Researcher: The target is the DNA repair protein RadC from Actinomycetes, possibly just one domain of it: MPRLKHDLPRERLLRLGSAALTDAELVAIQLGTGSSGESVRGLAEHLLTTFGGVAGLARARIDELVRVAGVGPAKASRLVAAFALADRAERPELGAVITGSGDIAALAIASIGREREERVLLIVVDGANRVRASIVVAQGTQSGCSVPVREVLSHVLRHDGAAFALAHNHPSGRIEPSDGDRFVTTRIADAAAEVGLRLLDHVVVSGRRWRSVTASR

The starting design is an 88-residue minibinder: PIEGTGPLNAEEHEEAKEYELDRFFASVARVRRSVREELIAALGAPAAGTEAFQARVDAEADRPIQRLVPEVQRRLRRLERRYREGQR

Predicted starting complex, target first:
């Protein structure tokens, strides 16, 4: 079948901008070429279906992507790199001012949002809420990730912090805080207050989605 | 504890920071214990089992503990400076 001049994803991007393109068209541009027996558009649609849309594709690891027929290390690396660059473009720099939980989430998404194991991120801020440090303080299994309270508070003190934020990812993909998340948040906030430090918030991240533990009920 | 004002190597730097952090947490515990003992003396031992008593301990200890934070941070900054002086 002959292709219409204006049906090509790259041409549509140039003419109409990225907002006019479908998810499959954007993925196709990133893939570059198709495979034996499958067009680049078909391969893009297959990837989106296999991984559960753009959100699922963004969380895919290279070892998962290469299991798809027509996706080798080069295509897999291009996809992973594209999502990693987008995450970094949204990462606040050290020294940035935290104005709300969304700023905490942006740091966490860039650092731990795509991780398959639970990680806890500590963000240390000074008296003006300026970021002084961003540190992964715990790693664990889905059932065993604990927050080392003394270590957290020690990092805040070492980095000239007056306050701090916490974030963790849920490998399950859920962003709704658990009762356990709320309990741990209260314990850490109470421990921090006892030593003159303040917990700003605790956020849960998964991929690029997030929820505040302290604001949600 | 590491004494003096001269440069520190990496091992001395970490040891000194841990000592200062240990001392800070011990000082916080000491302040809270002292506040508790003073409140027991003022209100009597039966009061010590109440939530109102614990709230009083927290309130009375807050200001002294808040003064300890900048002190430990100042000492940690001095150790960092000494470490950087040892890096040549």
């Amino acid at each position: 079948m002959p292709r219409l001049k204006h049906d090509l994803p790259r041409e549509r991007l140039l003419r109409l901008g990225s907002a006019a393109l479908t998810d499959a068209e954007l993925v196709a541009i990133q893939l570059g070429t198709g495979s034996s027996g499958e067009s680049v558009r078909g391969l893009a649609e297959h990837l989106l279906t296999t991984f559960g849309g753009v959100a699922g594709l963004a969380r895919a690891r290279i070892d998962e992507l290469v299991r798809v027929a027509g996706v080798g290390p080069a295509k897999a690396s291009r996809l992973v790199a594209a999502f990693a660059l987008a995450d970094r473009a949204e990462r606040p720099e050290l020294g940035a001012v935290i104005t709300g939980s969304g700023d905490i989430a942006a740091l966490a998404i860039a650092s731990i949002g795509r991780e398959r194991e639970e990680r806890v991120l500590l963000i240390v801020v000074d008296g003006a809420n300026r970021v002084r440090a961003s540190i992964v303080v715990a790693q664990g299994t889905q059932s065993g990730c604990s927050v080392p309270v003394r270590e957290v508070l020690s990092h805040v003190l070492r980095h000239d912090g007056a306050a701090f934020a916490l974030a963790h990812n849920h490998p399950s993909g859920r962003i709704e805080p658990s009762d356990g998340d709320r309990f741990v948040t209260t314990r850490i906030a109470d421990a921090a207050a006892e030593v003159g430090l303040r917990l700003l918030d605790h956020v849960v991240v998964s991929g690029r989605r997030w929820r505040s533990v302290t604001a949600s009920r | 504890p590491i004494e003096g004002t001269g440069p520190l190597n990496a091992e001395e730097h970490e040891e000194a920071k841990e000592y200062e952090l240990d001392r800070f947490f011990a000082s916080v515990a000491r302040v809270r214990r002292s506040v508790r003992e003073e409140l027991i003396a003022a209100l009597g031992a039966p009061a010590a089992g109440t939530e109102a008593f614990q709230a009083r301990v927290d309130a009375e200890a807050d200001r002294p503990i808040q003064r300890l934070v900048p002190e430990v941070q100042r000492r940690l900054r001095r150790l960092e400076r000494r470490y950087r002086e040892g890096q040549r």

Where does it sit?

Modeller: Two binder helices cover a mostly helical site, where the target's hydrophobic Leu153, Leu157 and Val195 lie among charged Arg150, Arg158, Asp160 and Glu194. Residues numbered 150 and above are the target's, and the others we discuss are the binder's. Every structure and effect on binding here is computed, not measured.

Researcher: On the first helix, Lys17 sits near the like-charged Arg158, while Arg33 has no steady contact. Does the variant with lysine 17 to leucine and arginine 33 to alanine hold on more tightly?

Modeller: Seemingly yes, by prediction, so both edits are kept. Leu17 rests against Arg158, which loses its salt bridge to Glu18. Relief of charge repulsion may explain the gain.

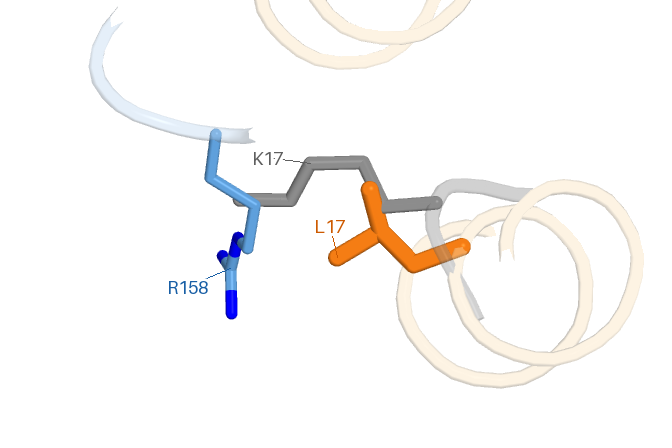
Lysine 17 to leucine beside Arg158, with the old side chain gray, the new one orange and target residues blue. Here and below, any dashes link polar atoms that lie close in one sampled model; the discussion ignores those that don't recur across predictions.

Researcher: Arg32 touches Glu194, the second helix's Ile65 touches Val195, and Ala45, in a loop, has no steady partner. Do arginine 32 to glutamine, alanine 45 to leucine and isoleucine 65 to leucine compromise recognition?

Modeller: Yes, predicted recognition suffers. Gln32 only grazes Glu194, and Leu65 still meets Val195. These contacts don't single out a cause.

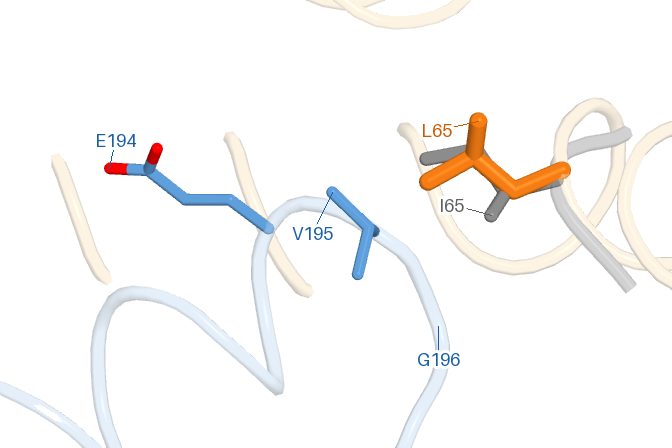
Isoleucine 65 to leucine, with target Glu194, Val195 and Gly196.

Researcher: Val28 and Ile65 both touch Val195, while Glu11 has no lasting contact. Would glutamate 11 to alanine, valine 28 to alanine and isoleucine 65 to leucine help or hurt?

Modeller: Help, the prediction says, making this the best design so far. Ala28 and Leu65 keep Val195, Leu65 adds Gly196, and Val69 now meets Gly196 and Leu197. The smaller alanine may let the helices settle closer.

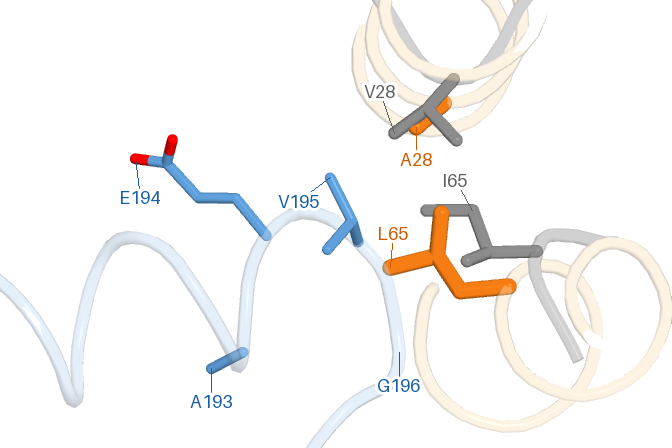
Isoleucine 65 to leucine and valine 28 to alanine, near target Val195 and Gly196.

Researcher: Phe24 covers Leu157 and Val195, Arg32 touches Glu194, and Arg77 forms a salt bridge with Asp160. Do phenylalanine 24 to methionine, arginine 32 to histidine and arginine 77 to tyrosine reduce the hold?

Modeller: Yes, the modelled hold is reduced. Met24 keeps both partners, but His32 hardly reaches Glu194 and Tyr77 leaves Asp160. The lost salt bridge plausibly contributes.

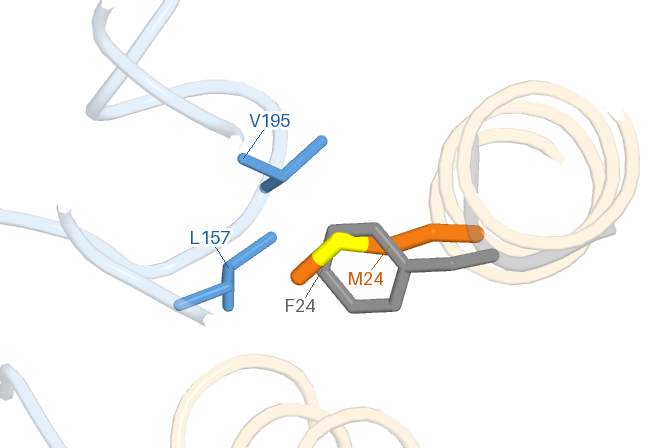
Phenylalanine 24 to methionine, with target Leu157 and Val195.

Researcher: His13 brushes Arg158, Leu17 rests on it, and Asp22 pairs with Arg150. Do histidine 13 to phenylalanine, leucine 17 to isoleucine and aspartate 22 to leucine improve binding?

Modeller: No, predicted binding is far worse. Phe13 and Ile17 keep similar contacts, but Val69 loses Gly196, and Leu22 cannot balance Arg150's charge, probably a substantial cost.

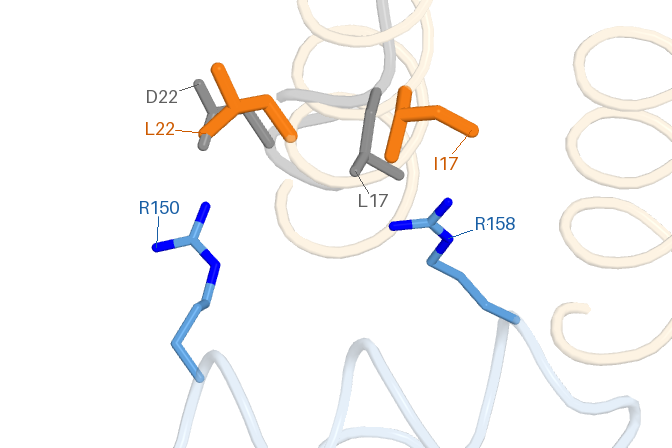
Leucine 17 to isoleucine and aspartate 22 to leucine, with target Arg150 and Arg158.

Researcher: Arg32 meets Glu194, Val69 lies against Gly196 and Leu197, and Arg77 pairs with Asp160. Does the variant with arginine 32 to isoleucine, valine 69 to tyrosine and arginine 77 to valine grip more tightly?

Modeller: Seemingly not; its predicted grip loosens sharply. It cannot be placed reliably, so its contacts are unknown. Tyrosine may crowd the target's loop, and valine cannot form a salt bridge.

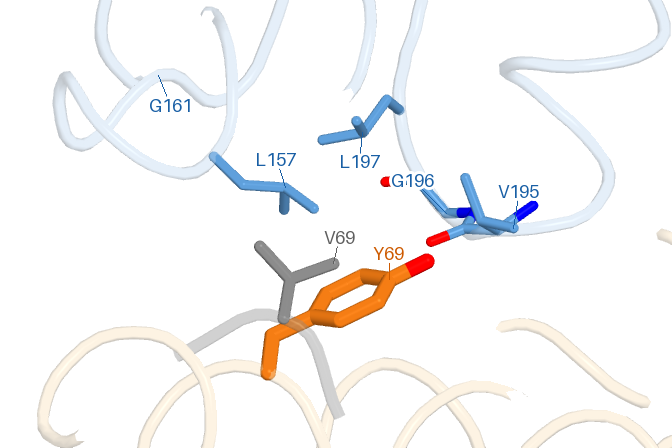
Valine 69 to tyrosine, laid onto the earlier design's pose near target Gly196 and Leu197.

Researcher: With Asp22 bridging to Arg150 and Arg32 against Glu194, do aspartate 22 to glutamate and arginine 32 to serine compromise recognition?

Modeller: Yes, computed recognition declines. Glu22 preserves the bridge, but Ser32 scarcely reaches Glu194, suggesting serine is too short.

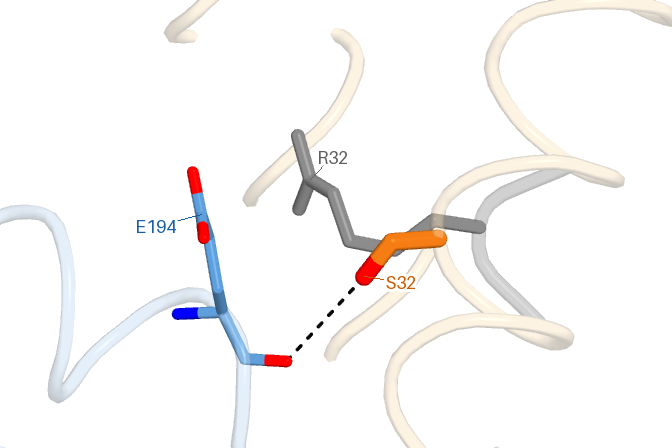
Arginine 32 to serine, with target Glu194.

Researcher: Ala28 and Leu65 share Val195, and Leu65 also meets Gly196. Gln73 touches Leu157 and Asp160 and hydrogen-bonds to Gly161's backbone. Would alanine 28 to isoleucine, leucine 65 to arginine and glutamine 73 to asparagine help or hurt?

Modeller: Hurt, and badly, in the prediction. No dependable arrangement emerges. Bulk and charge may disrupt packing around Val195, while asparagine may fall short of Gly161.

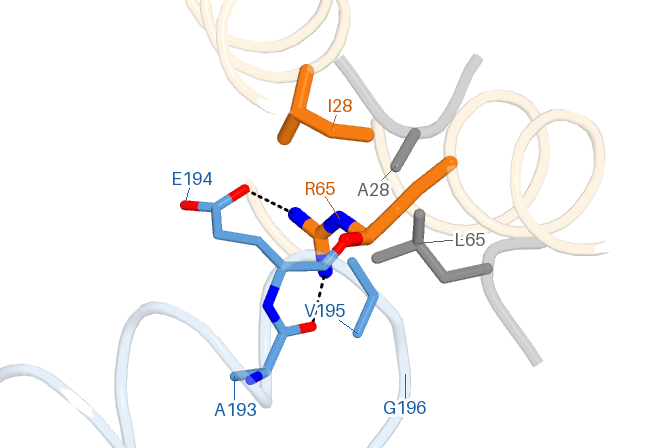
Leucine 65 to arginine and alanine 28 to isoleucine, near target Val195 and Gly196.

Researcher: Phe25 contacts Arg150, Leu153 and Val195; Leu65 contacts Val195 and Gly196; Leu76 contacts Leu157 and Arg158. Do phenylalanine 25 to methionine, leucine 65 to isoleucine and leucine 76 to arginine weaken the hold?

Modeller: Yes, the expected hold is much weaker, and the binder's placement is uncertain. Arg76 might repel Arg158, and methionine lacks the ring's broad packing surface.

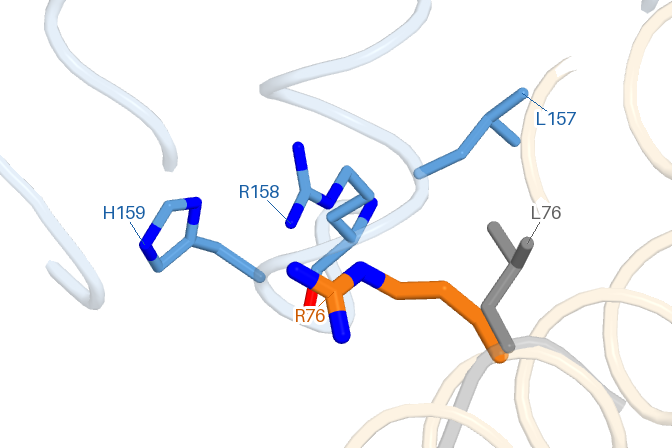
Leucine 76 to arginine, laid onto the earlier design's pose near target Leu157, Arg158 and His159.

Researcher: Unlike Leu65, on Val195 and Gly196, Ala42 and Asp62 lack steady contacts. Do alanine 42 to glutamate, aspartate 62 to glutamate and leucine 65 to isoleucine improve binding?

Modeller: No, the prediction is roughly neutral, so the best design so far stands. Neither glutamate engages the target. Ile65 loses Gly196 but keeps Val195, apparently enough here.

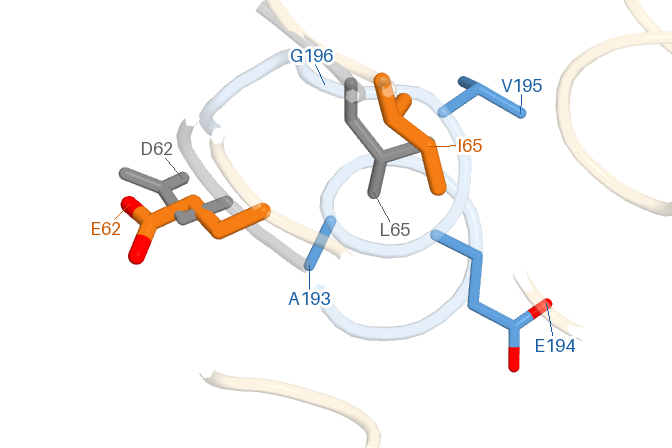
Leucine 65 to isoleucine and aspartate 62 to glutamate, near target Val195 and Gly196.

Researcher: Arg32 leans on Glu194, while Ser27 and Asp58 have no stable partners. Does the variant with serine 27 to alanine, arginine 32 to glutamine and aspartate 58 to tyrosine hold on more tightly?

Modeller: Seemingly yes, as modelled, and all three edits carry forward. Tyr58 lies across Asp190, Ala193 and Glu194, hydrogen-bonding to the last. Gln32 bonds to Glu194's backbone and Gln66 to Gly196's, while Ala27 stays unengaged. Gln32 also appeared in a poorer variant, so its value may depend on its neighbours.

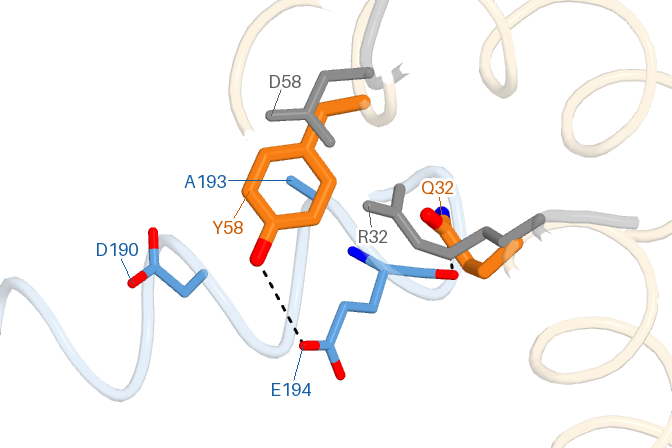
Arginine 32 to glutamine and aspartate 58 to tyrosine, with target Asp190, Ala193 and Glu194.

Researcher: Phe24 and Leu65 cover Val195, and Arg77 pairs with Asp160. Do phenylalanine 24 to leucine, leucine 65 to aspartate and arginine 77 to tyrosine compromise recognition?

Modeller: Yes, predicted recognition falls steeply, with no trustworthy placement. Burying a charge against Val195 while giving up a salt bridge is probably costly.

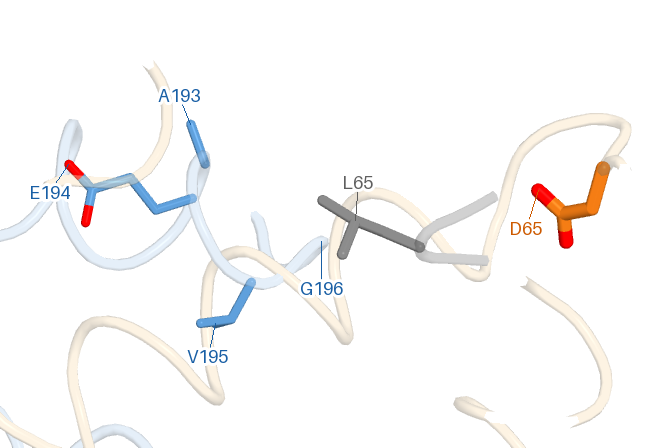
Leucine 65 to aspartate, laid onto the earlier design's pose near target Glu194 and Val195.

Researcher: Asp22 pairs with Arg150, while Phe24 and Leu65 sit on the hydrophobic patch. Would aspartate 22 to tryptophan, phenylalanine 24 to valine and leucine 65 to glutamine help or hurt?

Modeller: They are predicted to hurt greatly. The new contacts can't be read with confidence, but a lost charge pair and thinner hydrophobic cover could both matter.

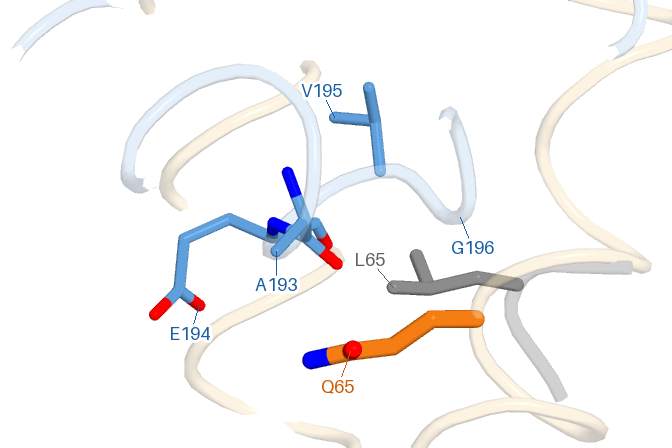
Leucine 65 to glutamine, near target Val195 and Gly196.

Researcher: Gln73 bonds to Gly161, Arg77 pairs with Asp160, and Glu80 skims Arg158. Do glutamine 73 to arginine, arginine 77 to glutamate and glutamate 80 to aspartate reduce the hold?

Modeller: Yes, the computed hold drops severely. Arg73 bridges to Asp160 and Asp80 to Arg158, yet Glu77 disengages and Tyr58 loses Asp190. Asp160 may repel Glu77, though the contacts don't fully explain so large a loss.

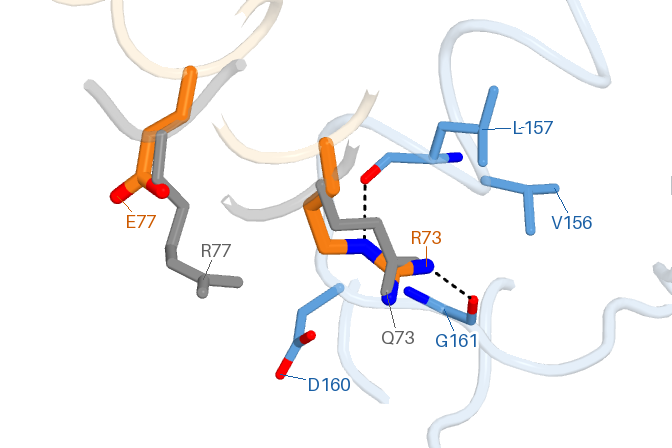
Glutamine 73 to arginine and arginine 77 to glutamate, near target Leu157, Asp160 and Gly161.

Researcher: Tyr58 spans Asp190, Ala193 and Glu194, and Leu65 meets Val195 and Gly196. Do tyrosine 58 to alanine and leucine 65 to histidine improve binding?

Modeller: No, predicted binding is much worse. His65 touches Glu194 and Val195 and bonds to Gly196, but Ala58 loses contact, and Gln32 and Gln66 lose their bonds to the target's backbone. Tyrosine and leucine may together support that network.

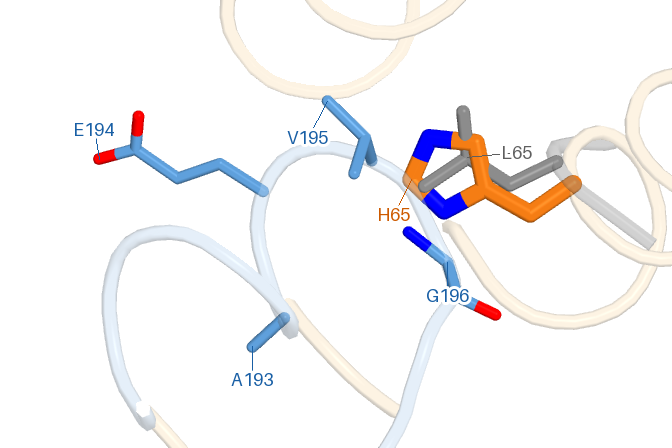
Leucine 65 to histidine, near target Glu194, Val195 and Gly196.

Researcher: Which design is best overall?

Modeller: The one combining Ala11, Leu17, Ala27, Ala28, Gln32, Ala33, Tyr58 and Leu65. Its interface is confidently modelled, and its predicted binding is far better than at the start: PIEGTGPLNAAEHEEALEYELDRFFAAAARVQASVREELIAALGAPAAGTEAFQARVYAEADRPLQRLVPEVQRRLRRLERRYREGQR

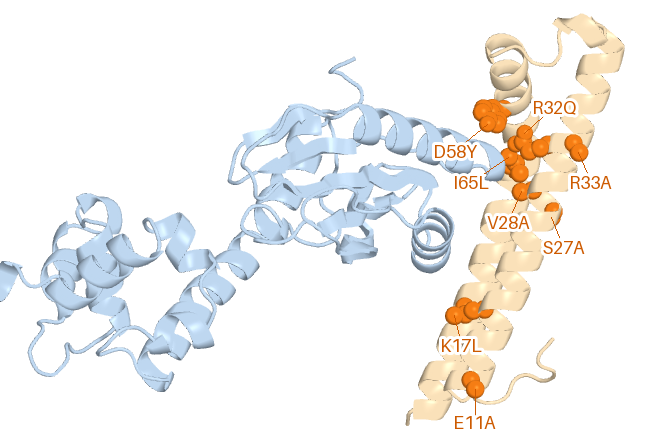
The final complex, with the target pale blue, the binder pale orange and side chains that differ from the start as orange spheres.

Researcher: What does this target want from a binder?

Modeller: The predictions favor a hydrophobic centre: Phe24, Phe25, Leu65 and Leu76 over the target's Leu153, Leu157 and Val195, with small Ala28 alongside and Leu17 against Arg158. Around it they favor complementary charges, with Glu18 and Asp22 facing Arg150 and Arg77 facing Asp160. They also favor Tyr58 across Glu194, and glutamines at 32, 66 and 73 bonding to the target's backbone.

Because the edits came in groups, individual contributions remain inferences. Still, the predictions argue against polar or charged residues at 65, extra bulk at 28 or 69, a positive charge at 76, replacing the central phenylalanines, and sacrificing the salt bridges at 22 and 77.